# Mutating a nanobody against a PD-(D/E)XK nuclease domain

The starting design is a 113-residue nanobody that sits with all three CDR loops against a PD-(D/E)XK nuclease domain-containing protein from Chitinophagaceae. Nothing here is measured: the structures are modelled, and each mutation's effect is inferred from the predicted interface.

Target sequence: MFHIIVHLTFKRLGLDVRSEVHSSTGRCDVLVFTEQFIFAIELKLNGTAPSALDQIFEKGYLRPYQLEDRKKIAIGISFSSEKRSVEEFLVKEVN

Starting nanobody: DVQLQASGGGSVQAGGSLRLSCVASQNVFSSYSAGWYRQVPGSQRERVALIIDDLTDYAGSVEGRFTISRDNAKNSIYLQMNNLKPEDSAVYYCRAISGGVYWGQGTQVTVSS

Structure prediction before any mutation:
Amino acid sequence: MFHIIVHLTFKRLGLDVRSEVHSSTGRCDVLVFTEQFIFAIELKLNGTAPSALDQIFEKGYLRPYQLEDRKKIAIGISFSSEKRSVEEFLVKEVN
Amino acid sequence: DVQLQASGGGSVQAGGSLRLSCVASQNVFSSYSAGWYRQVPGSQRERVALIIDDLTDYAGSVEGRFTISRDNAKNSIYLQMNNLKPEDSAVYYCRAISGGVYWGQGTQVTVSS
């Protein structure tokens, strides 16, 4: 699955990366923890980046970390199976 | 307790237009995302349109015919539906995400051929 490519990319940077993280509201594709940020990353195969971002918001993947000092960032990614590449991505800070 | 009130549905012939409105009791359309969904009996509710900040996104079946917009001063979102087809017939629901997920009660759209 293409979220594995995202996981391995961040893991090569030495970051704390967790895939398919289960919560009470669902399963997030990838979470990345750095000193300053917590990223929630959702990938849609042949979908849209806004719809992926919307899912992060609807399922509340960053809500367990809302009391953390680090900034919380949602990243929605659409991936094209035809092109075998990222089609679009969108980034939004979650307050 | 946030209330979303959808309106503007009705009956129209194919090729016609309707404009849906959704008014919220609080400012909930400017935080994360807002959108319109539709459901035909016996089917899953499907996404029709989303608005996130200034970005809009549409289901392929309505792209070019439907337009979502937002008026933050009125705590409202809208769906302008042009060139309506019988397959657009459904109950249309508005949704807001702002700390929580809030749904309107729905408004029926019926398109006759």

Numbering runs sequentially along each chain, without an antibody scheme. The nanobody covers a helical stretch of the target that includes Pro50, Asp54, Phe57 and Glu58, along with the C-terminal strand and tail from Leu90 to Asn95. CDR1 and CDR2 each touch both regions, while CDR3 meets the helical part. Each variant is built on, and compared with, the best design so far, called the parent.

## 1. Tyr32 and Ser33

Mutating tyrosine 32 to serine and serine 33 to threonine makes predicted affinity fall sharply. In the parent, CDR1's Tyr32 lies against the target's Phe57 and Val94 and hydrogen-bonds to the Asn95 backbone, while Ser33 bonds to the target's Asp54. The variant has no reliable pose. Losing the ring or crowding the Asp54 bond with a methyl could each contribute.

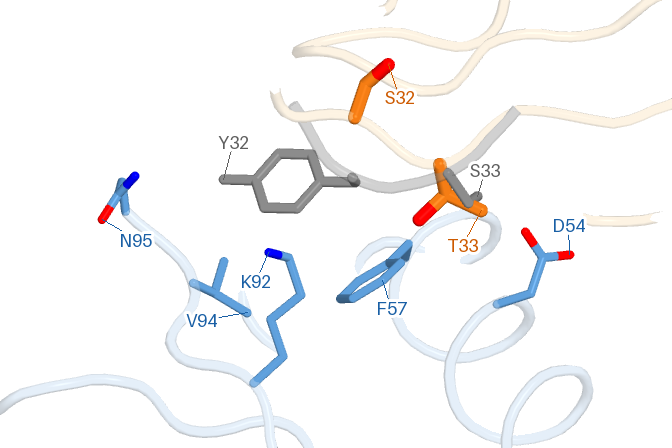
Tyrosine 32 to serine and serine 33 to threonine, overlaid on the parent's pose near target Asp54, Phe57 and Val94, with old side chains gray, new ones orange and target residues blue. Throughout, dashed lines are the polar contacts of just the one model drawn; a bond that most other predictions lack is treated as absent in the text.

## 2. Leu50

With leucine 50 to arginine in CDR2, the modelled interaction gets much weaker. Leu50 rests against the target's Ser51 and Asp54. Arginine might seem a good partner for that aspartate, but no convincing complex emerges, perhaps because the site needs leucine's size and shape.

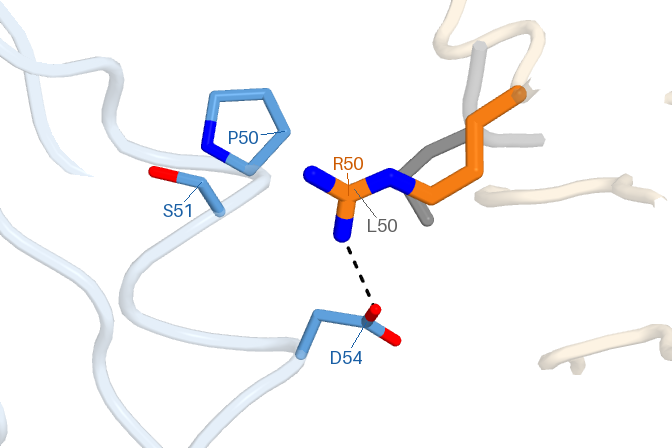
Leucine 50 to arginine beside target Pro50, Ser51 and Asp54.

## 3. Ile97 and Val101

Isoleucine 97 to asparagine plus valine 101 to histidine greatly reduces predicted binding. Both CDR3 residues lean on the target's Glu58, and Ile97 also covers Phe57. The variant cannot be placed with confidence. Polar replacements plausibly suit this packing poorly, though their effects cannot be separated.

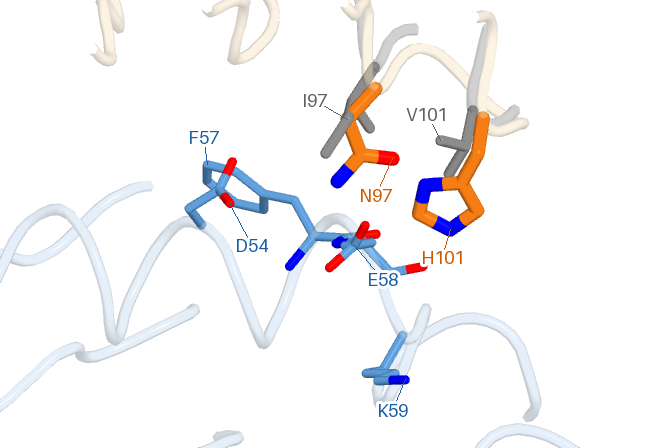
Isoleucine 97 to asparagine and valine 101 to histidine, overlaid on the parent's pose near target Phe57 and Glu58.

## 4. Gly99

Changing glycine 99 to asparagine raises predicted affinity, and this variant becomes the parent. Neither residue at this CDR3 position holds a steady contact with the target, although the nanobody's Tyr32 now also touches target Lys92. Replacing a flexible glycine may settle the loop, but the contacts offer no direct explanation.

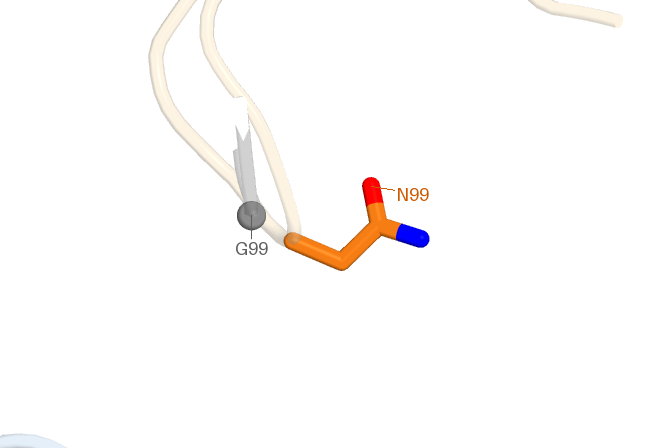
Glycine 99 to asparagine, with no target residue near enough to draw.

## 5. Tyr32

Tyrosine 32 to tryptophan weakens the modelled interaction. The larger ring keeps the target's Phe57 and Val94 but loses Lys92 and the hydrogen bond to the Asn95 backbone. Aromatic bulk apparently cannot replace a ring with a well-placed hydroxyl at its tip.

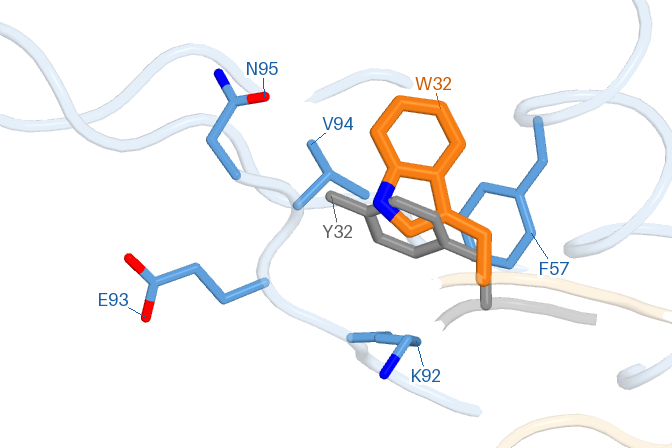
Tyrosine 32 to tryptophan among target Phe57, Lys92, Val94 and Asn95.

## 6. Tyr32

When the only mutation is tyrosine 32 to serine, predicted binding is reduced. Serine still touches the target's Phe57 but gives up Lys92, Val94 and Asn95, and the nanobody's Ile52 picks up Lys92 instead. Serine has a hydroxyl too, but presumably lacks the reach to deliver it to the target's tail.

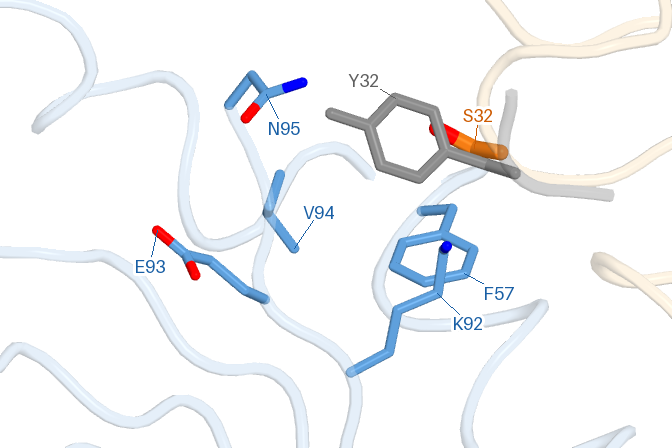
Tyrosine 32 to serine near target Phe57, Lys92, Val94 and Asn95.

## 7. Ser98

Serine 98 to alanine leaves predicted affinity about the same, so the parent keeps serine. This CDR3 position makes no lasting target contact in either form, and its hydroxyl seems dispensable.

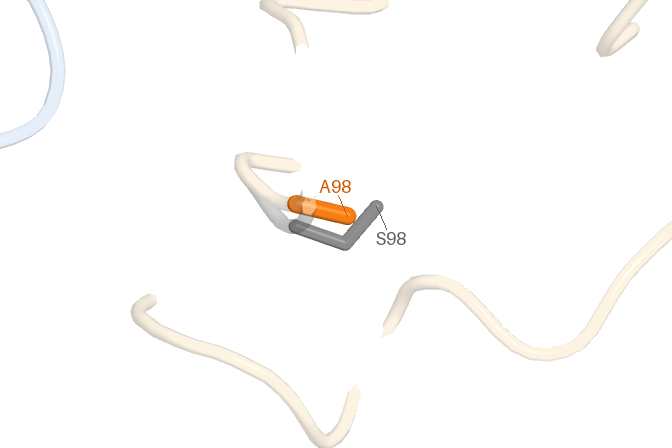
Serine 98 to alanine, with no target residue in drawing range.

## 8. Tyr32 and Val101

Pairing tyrosine 32 to histidine with valine 101 to phenylalanine produces a large fall in predicted affinity, with no dependable pose. Histidine may be too short to span the target's Phe57 and Asn95 as tyrosine does. Phenylalanine may be too bulky where valine meets target Glu58. Either or both could be responsible.

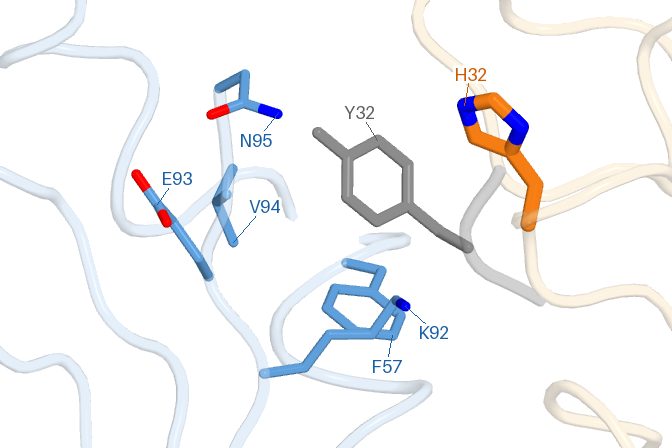
Tyrosine 32 to histidine, overlaid on the parent's pose near target Phe57, Val94 and Asn95.

## 9. Ser31 and Leu50

After serine 31 to glycine and leucine 50 to serine, the modelled interaction is far weaker. Position 31 in CDR1 loses a faint touch on the target's Lys92, and position 50 loses Ser51 and Asp54. Nearby, the nanobody's Ile52 trades target Phe57 for Asp54, and its Asp53 gains packing against Lys92. A gap left by leucine could explain this reshuffling, though the glycine may contribute.

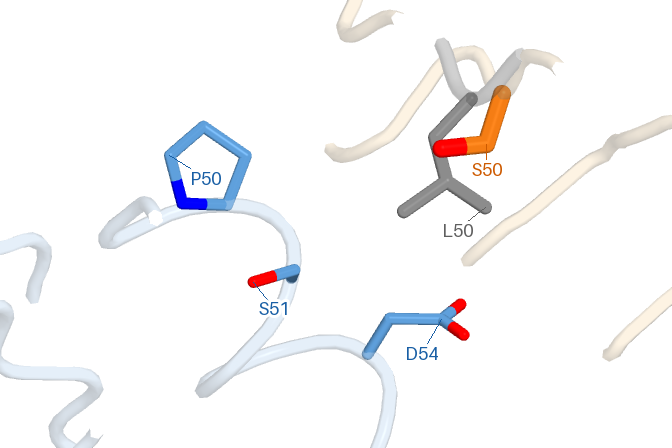
Leucine 50 to serine beside target Pro50, Ser51 and Asp54.

## 10. Leu50 and Ile97

Leucine 50 to isoleucine with isoleucine 97 to phenylalanine cuts predicted binding severely, and the pose becomes uncertain. Both swaps stay hydrophobic, so shape is the likely issue. Isoleucine branches closer to the backbone than the leucine facing target Ser51 and Asp54, while phenylalanine needs more room against target Phe57 and Glu58. Neither can be blamed alone.

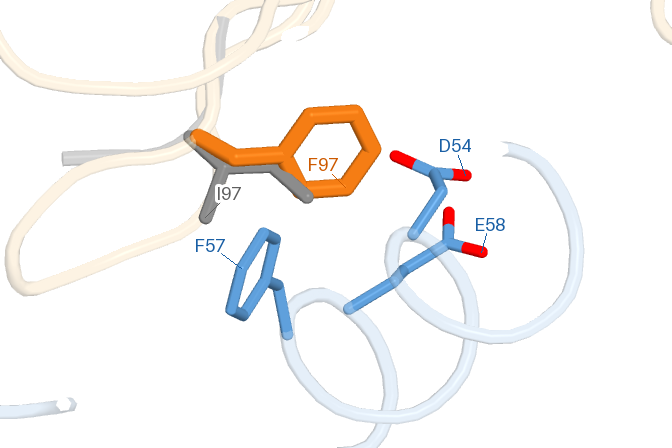
Isoleucine 97 to phenylalanine, overlaid on the parent's pose near target Asp54, Phe57 and Glu58.

## 11. Ser33 and Asp57

Combining serine 33 to arginine with aspartate 57 to leucine sends predicted affinity far down. In the parent, Ser33 bonds to the target's Asp54, and CDR2's Asp57 bonds to target Thr48 while resting against it and Pro50. No trustworthy pose remains. Arginine may not fit in serine's space, and leucine's side chain cannot hydrogen-bond.

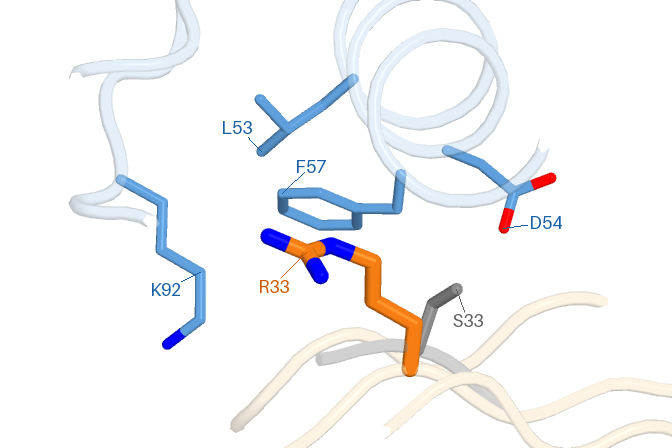
Serine 33 to arginine, overlaid on the parent's pose near target Leu53, Asp54 and Phe57.

## 12. Ser31 and Leu55

Serine 31 to threonine together with leucine 55 to threonine improves predicted binding, and both join Asn99 in the new parent. Thr31 only grazes the target's Lys92, as serine did. In CDR2, Leu55's packing against target Leu90 gives way to light touches on Pro50 and Leu90. A smaller, more polar residue may suit this edge, but the contacts do not explain the gain or show which mutation supplies it.

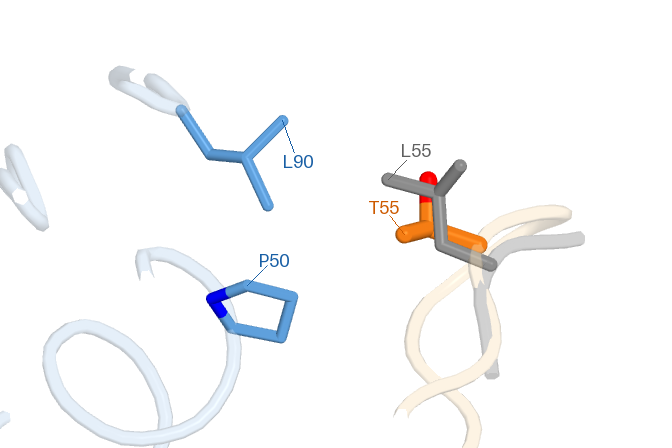
Leucine 55 to threonine near target Pro50 and Leu90.

## 13. Leu50 and Arg95

Leucine 50 to aspartate and arginine 95 to isoleucine make the modelled interaction much weaker, leaving no credible pose. In the parent, CDR3's Arg95 forms salt bridges with the target's Asp54 and Glu58. The variant removes that positive charge and puts a negative one where Leu50 met Asp54. Both changes look unfavorable for an acidic patch, although their shares are unknown.

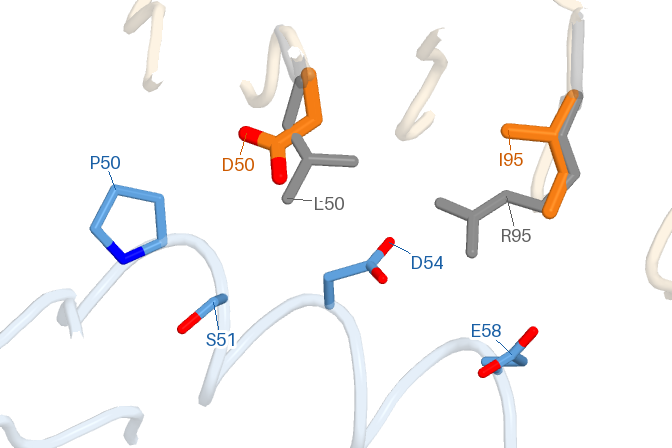
Leucine 50 to aspartate and arginine 95 to isoleucine, overlaid on the parent's pose near target Ser51, Asp54 and Glu58.

## 14. Tyr32 and Thr55

Predicted affinity falls with tyrosine 32 to glycine and threonine 55 to valine. Glycine barely reaches the target's Lys92 and loses Phe57, Val94 and Asn95. Val55 restores packing against target Leu90, and the nanobody's Ile52 gains target Asp54. Given the single mutations at 32, the missing tyrosine is the likelier cause, but valine's own effect is unresolved.

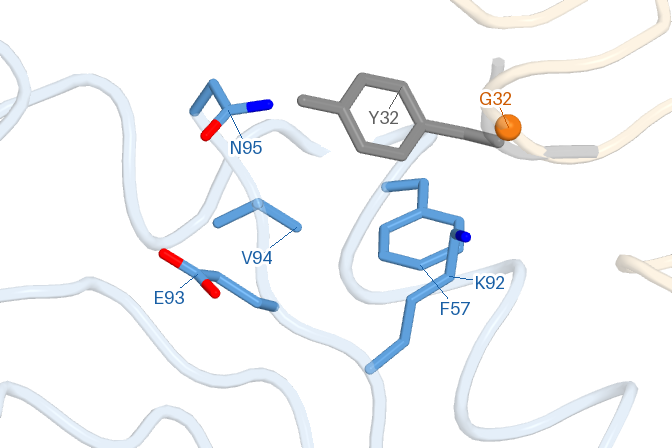
Tyrosine 32 to glycine near target Phe57, Lys92, Val94 and Asn95.

## 15. Thr31 and Tyr32

With threonine 31 to aspartate and tyrosine 32 to phenylalanine, predicted binding is reduced. Asp31 only brushes the target's Lys92, forming no salt bridge. Phe32 keeps target Phe57 and Val94 but loses Lys92 and the Asn95 bond, while the nanobody's Ile52 gains target Asp54. The resemblance to the tryptophan variant suggests that tyrosine's hydroxyl matters, though Asp31 may share the cost.

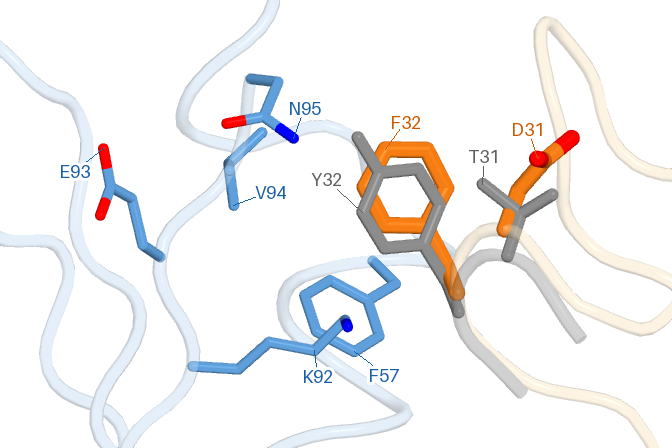
Tyrosine 32 to phenylalanine and threonine 31 to aspartate near target Phe57, Lys92, Val94 and Asn95.

## 16. Asp53

Aspartate 53 to arginine in CDR2 gives a weaker modelled interaction. The salt bridge to the target's Lys92 is replaced by packing against that lysine and a hydrogen bond to the Val91 backbone. The nanobody's Ile52 gains target Asp54, while its Leu50 loses target Ser51. The new contacts apparently cannot offset turning an attractive charge pair into a repulsive one.

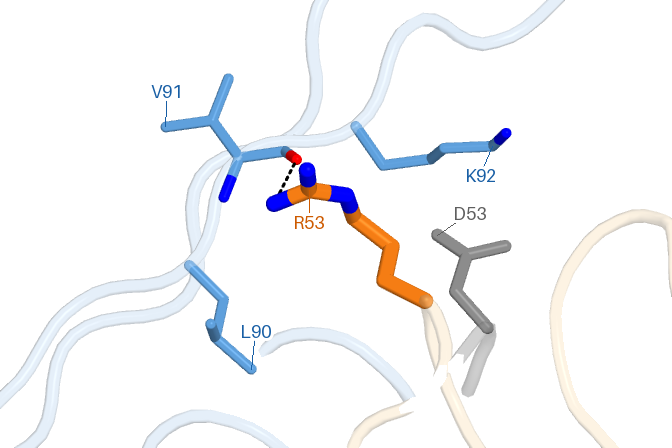
Aspartate 53 to arginine beside target Leu90, Val91 and Lys92.

## 17. Ile97

Trimming isoleucine 97 to valine leaves predicted binding essentially unchanged, and the parent stays. Valine still covers the target's Phe57 and Glu58, so a slightly smaller branched residue seems sufficient. The nanobody's Tyr32 loses target Lys92, and its framework Tyr37 loses a hydrogen bond that the parent makes to target Asp54, suggesting neither contact is decisive.

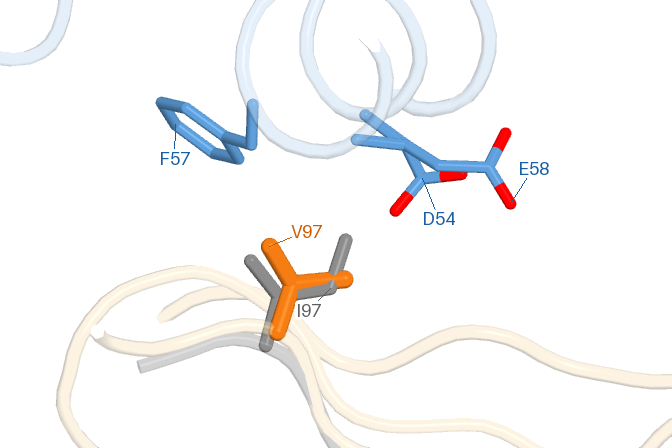
Isoleucine 97 to valine near target Asp54, Phe57 and Glu58.

## 18. Ser33 and Asp57

Under serine 33 to glutamate and aspartate 57 to tyrosine, predicted affinity falls steeply and no pose is well supported. Glutamate brings a longer, negative side chain to the spot where serine bonds to the target's Asp54. Tyrosine puts a large ring where aspartate fits against target Thr48 and Pro50. Both sites may need compact polar residues, but neither is tested alone.

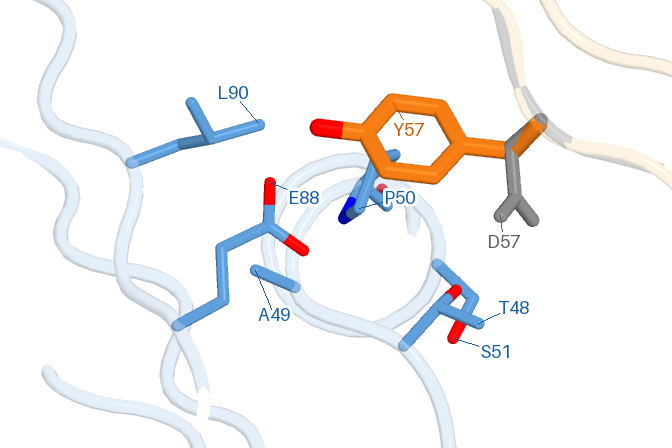
Aspartate 57 to tyrosine, overlaid on the parent's pose near target Thr48, Ala49 and Pro50.

## What this target wants from a binder

The best design is variant 12, carrying serine 31 to threonine, leucine 55 to threonine and glycine 99 to asparagine. Its predicted binding is much stronger than the starting design's, though the modelled interface is only moderately confident.

Final nanobody: DVQLQASGGGSVQAGGSLRLSCVASQNVFSTYSAGWYRQVPGSQRERVALIIDDTTDYAGSVEGRFTISRDNAKNSIYLQMNNLKPEDSAVYYCRAISNGVYWGQGTQVTVSS

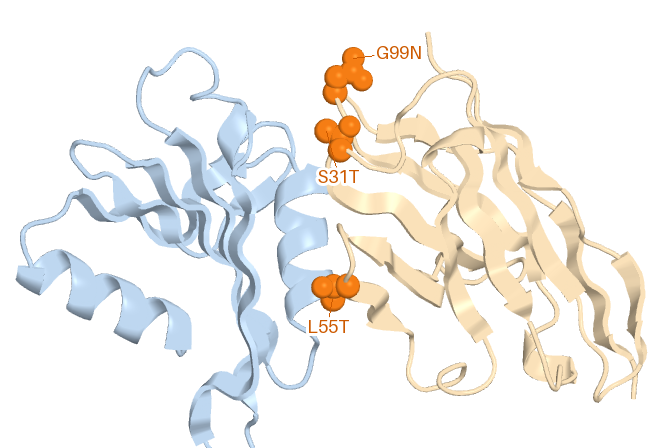
The final complex, with the target pale blue, the nanobody pale orange and the side chains that differ from the start as orange spheres.

Around the target's acidic Asp54 and Glu58, the predictions favor a positive charge from the nanobody's Arg95, hydrogen bonds from Ser33 and Tyr37, and compact aliphatic packing from Leu50 and Val101. The target's Phe57 is covered by the nanobody's Tyr32, Ile52 and Ile97, with valine acceptable at 97. The nanobody's Ile52, never mutated, also lies against target Pro50 and Leu53.

Toward the target's C-terminus, they favor tyrosine at nanobody position 32, whose ring meets Val94 and whose hydroxyl can reach the Asn95 backbone, and aspartate at 53 opposite Lys92. The nanobody's Asp57 supplies a short polar partner for target Thr48. Support for keeping nanobody positions 33, 57, 95 and 101 is less direct, since they only change in pairs.

The predictions argue against replacing Tyr32 or Leu50, reversing the charge at 53, or adding bulk or negative charge against the target's acidic patch. The gains in modelled binding come from modest changes at positions with little or no target contact, while the central side chains stay as they are.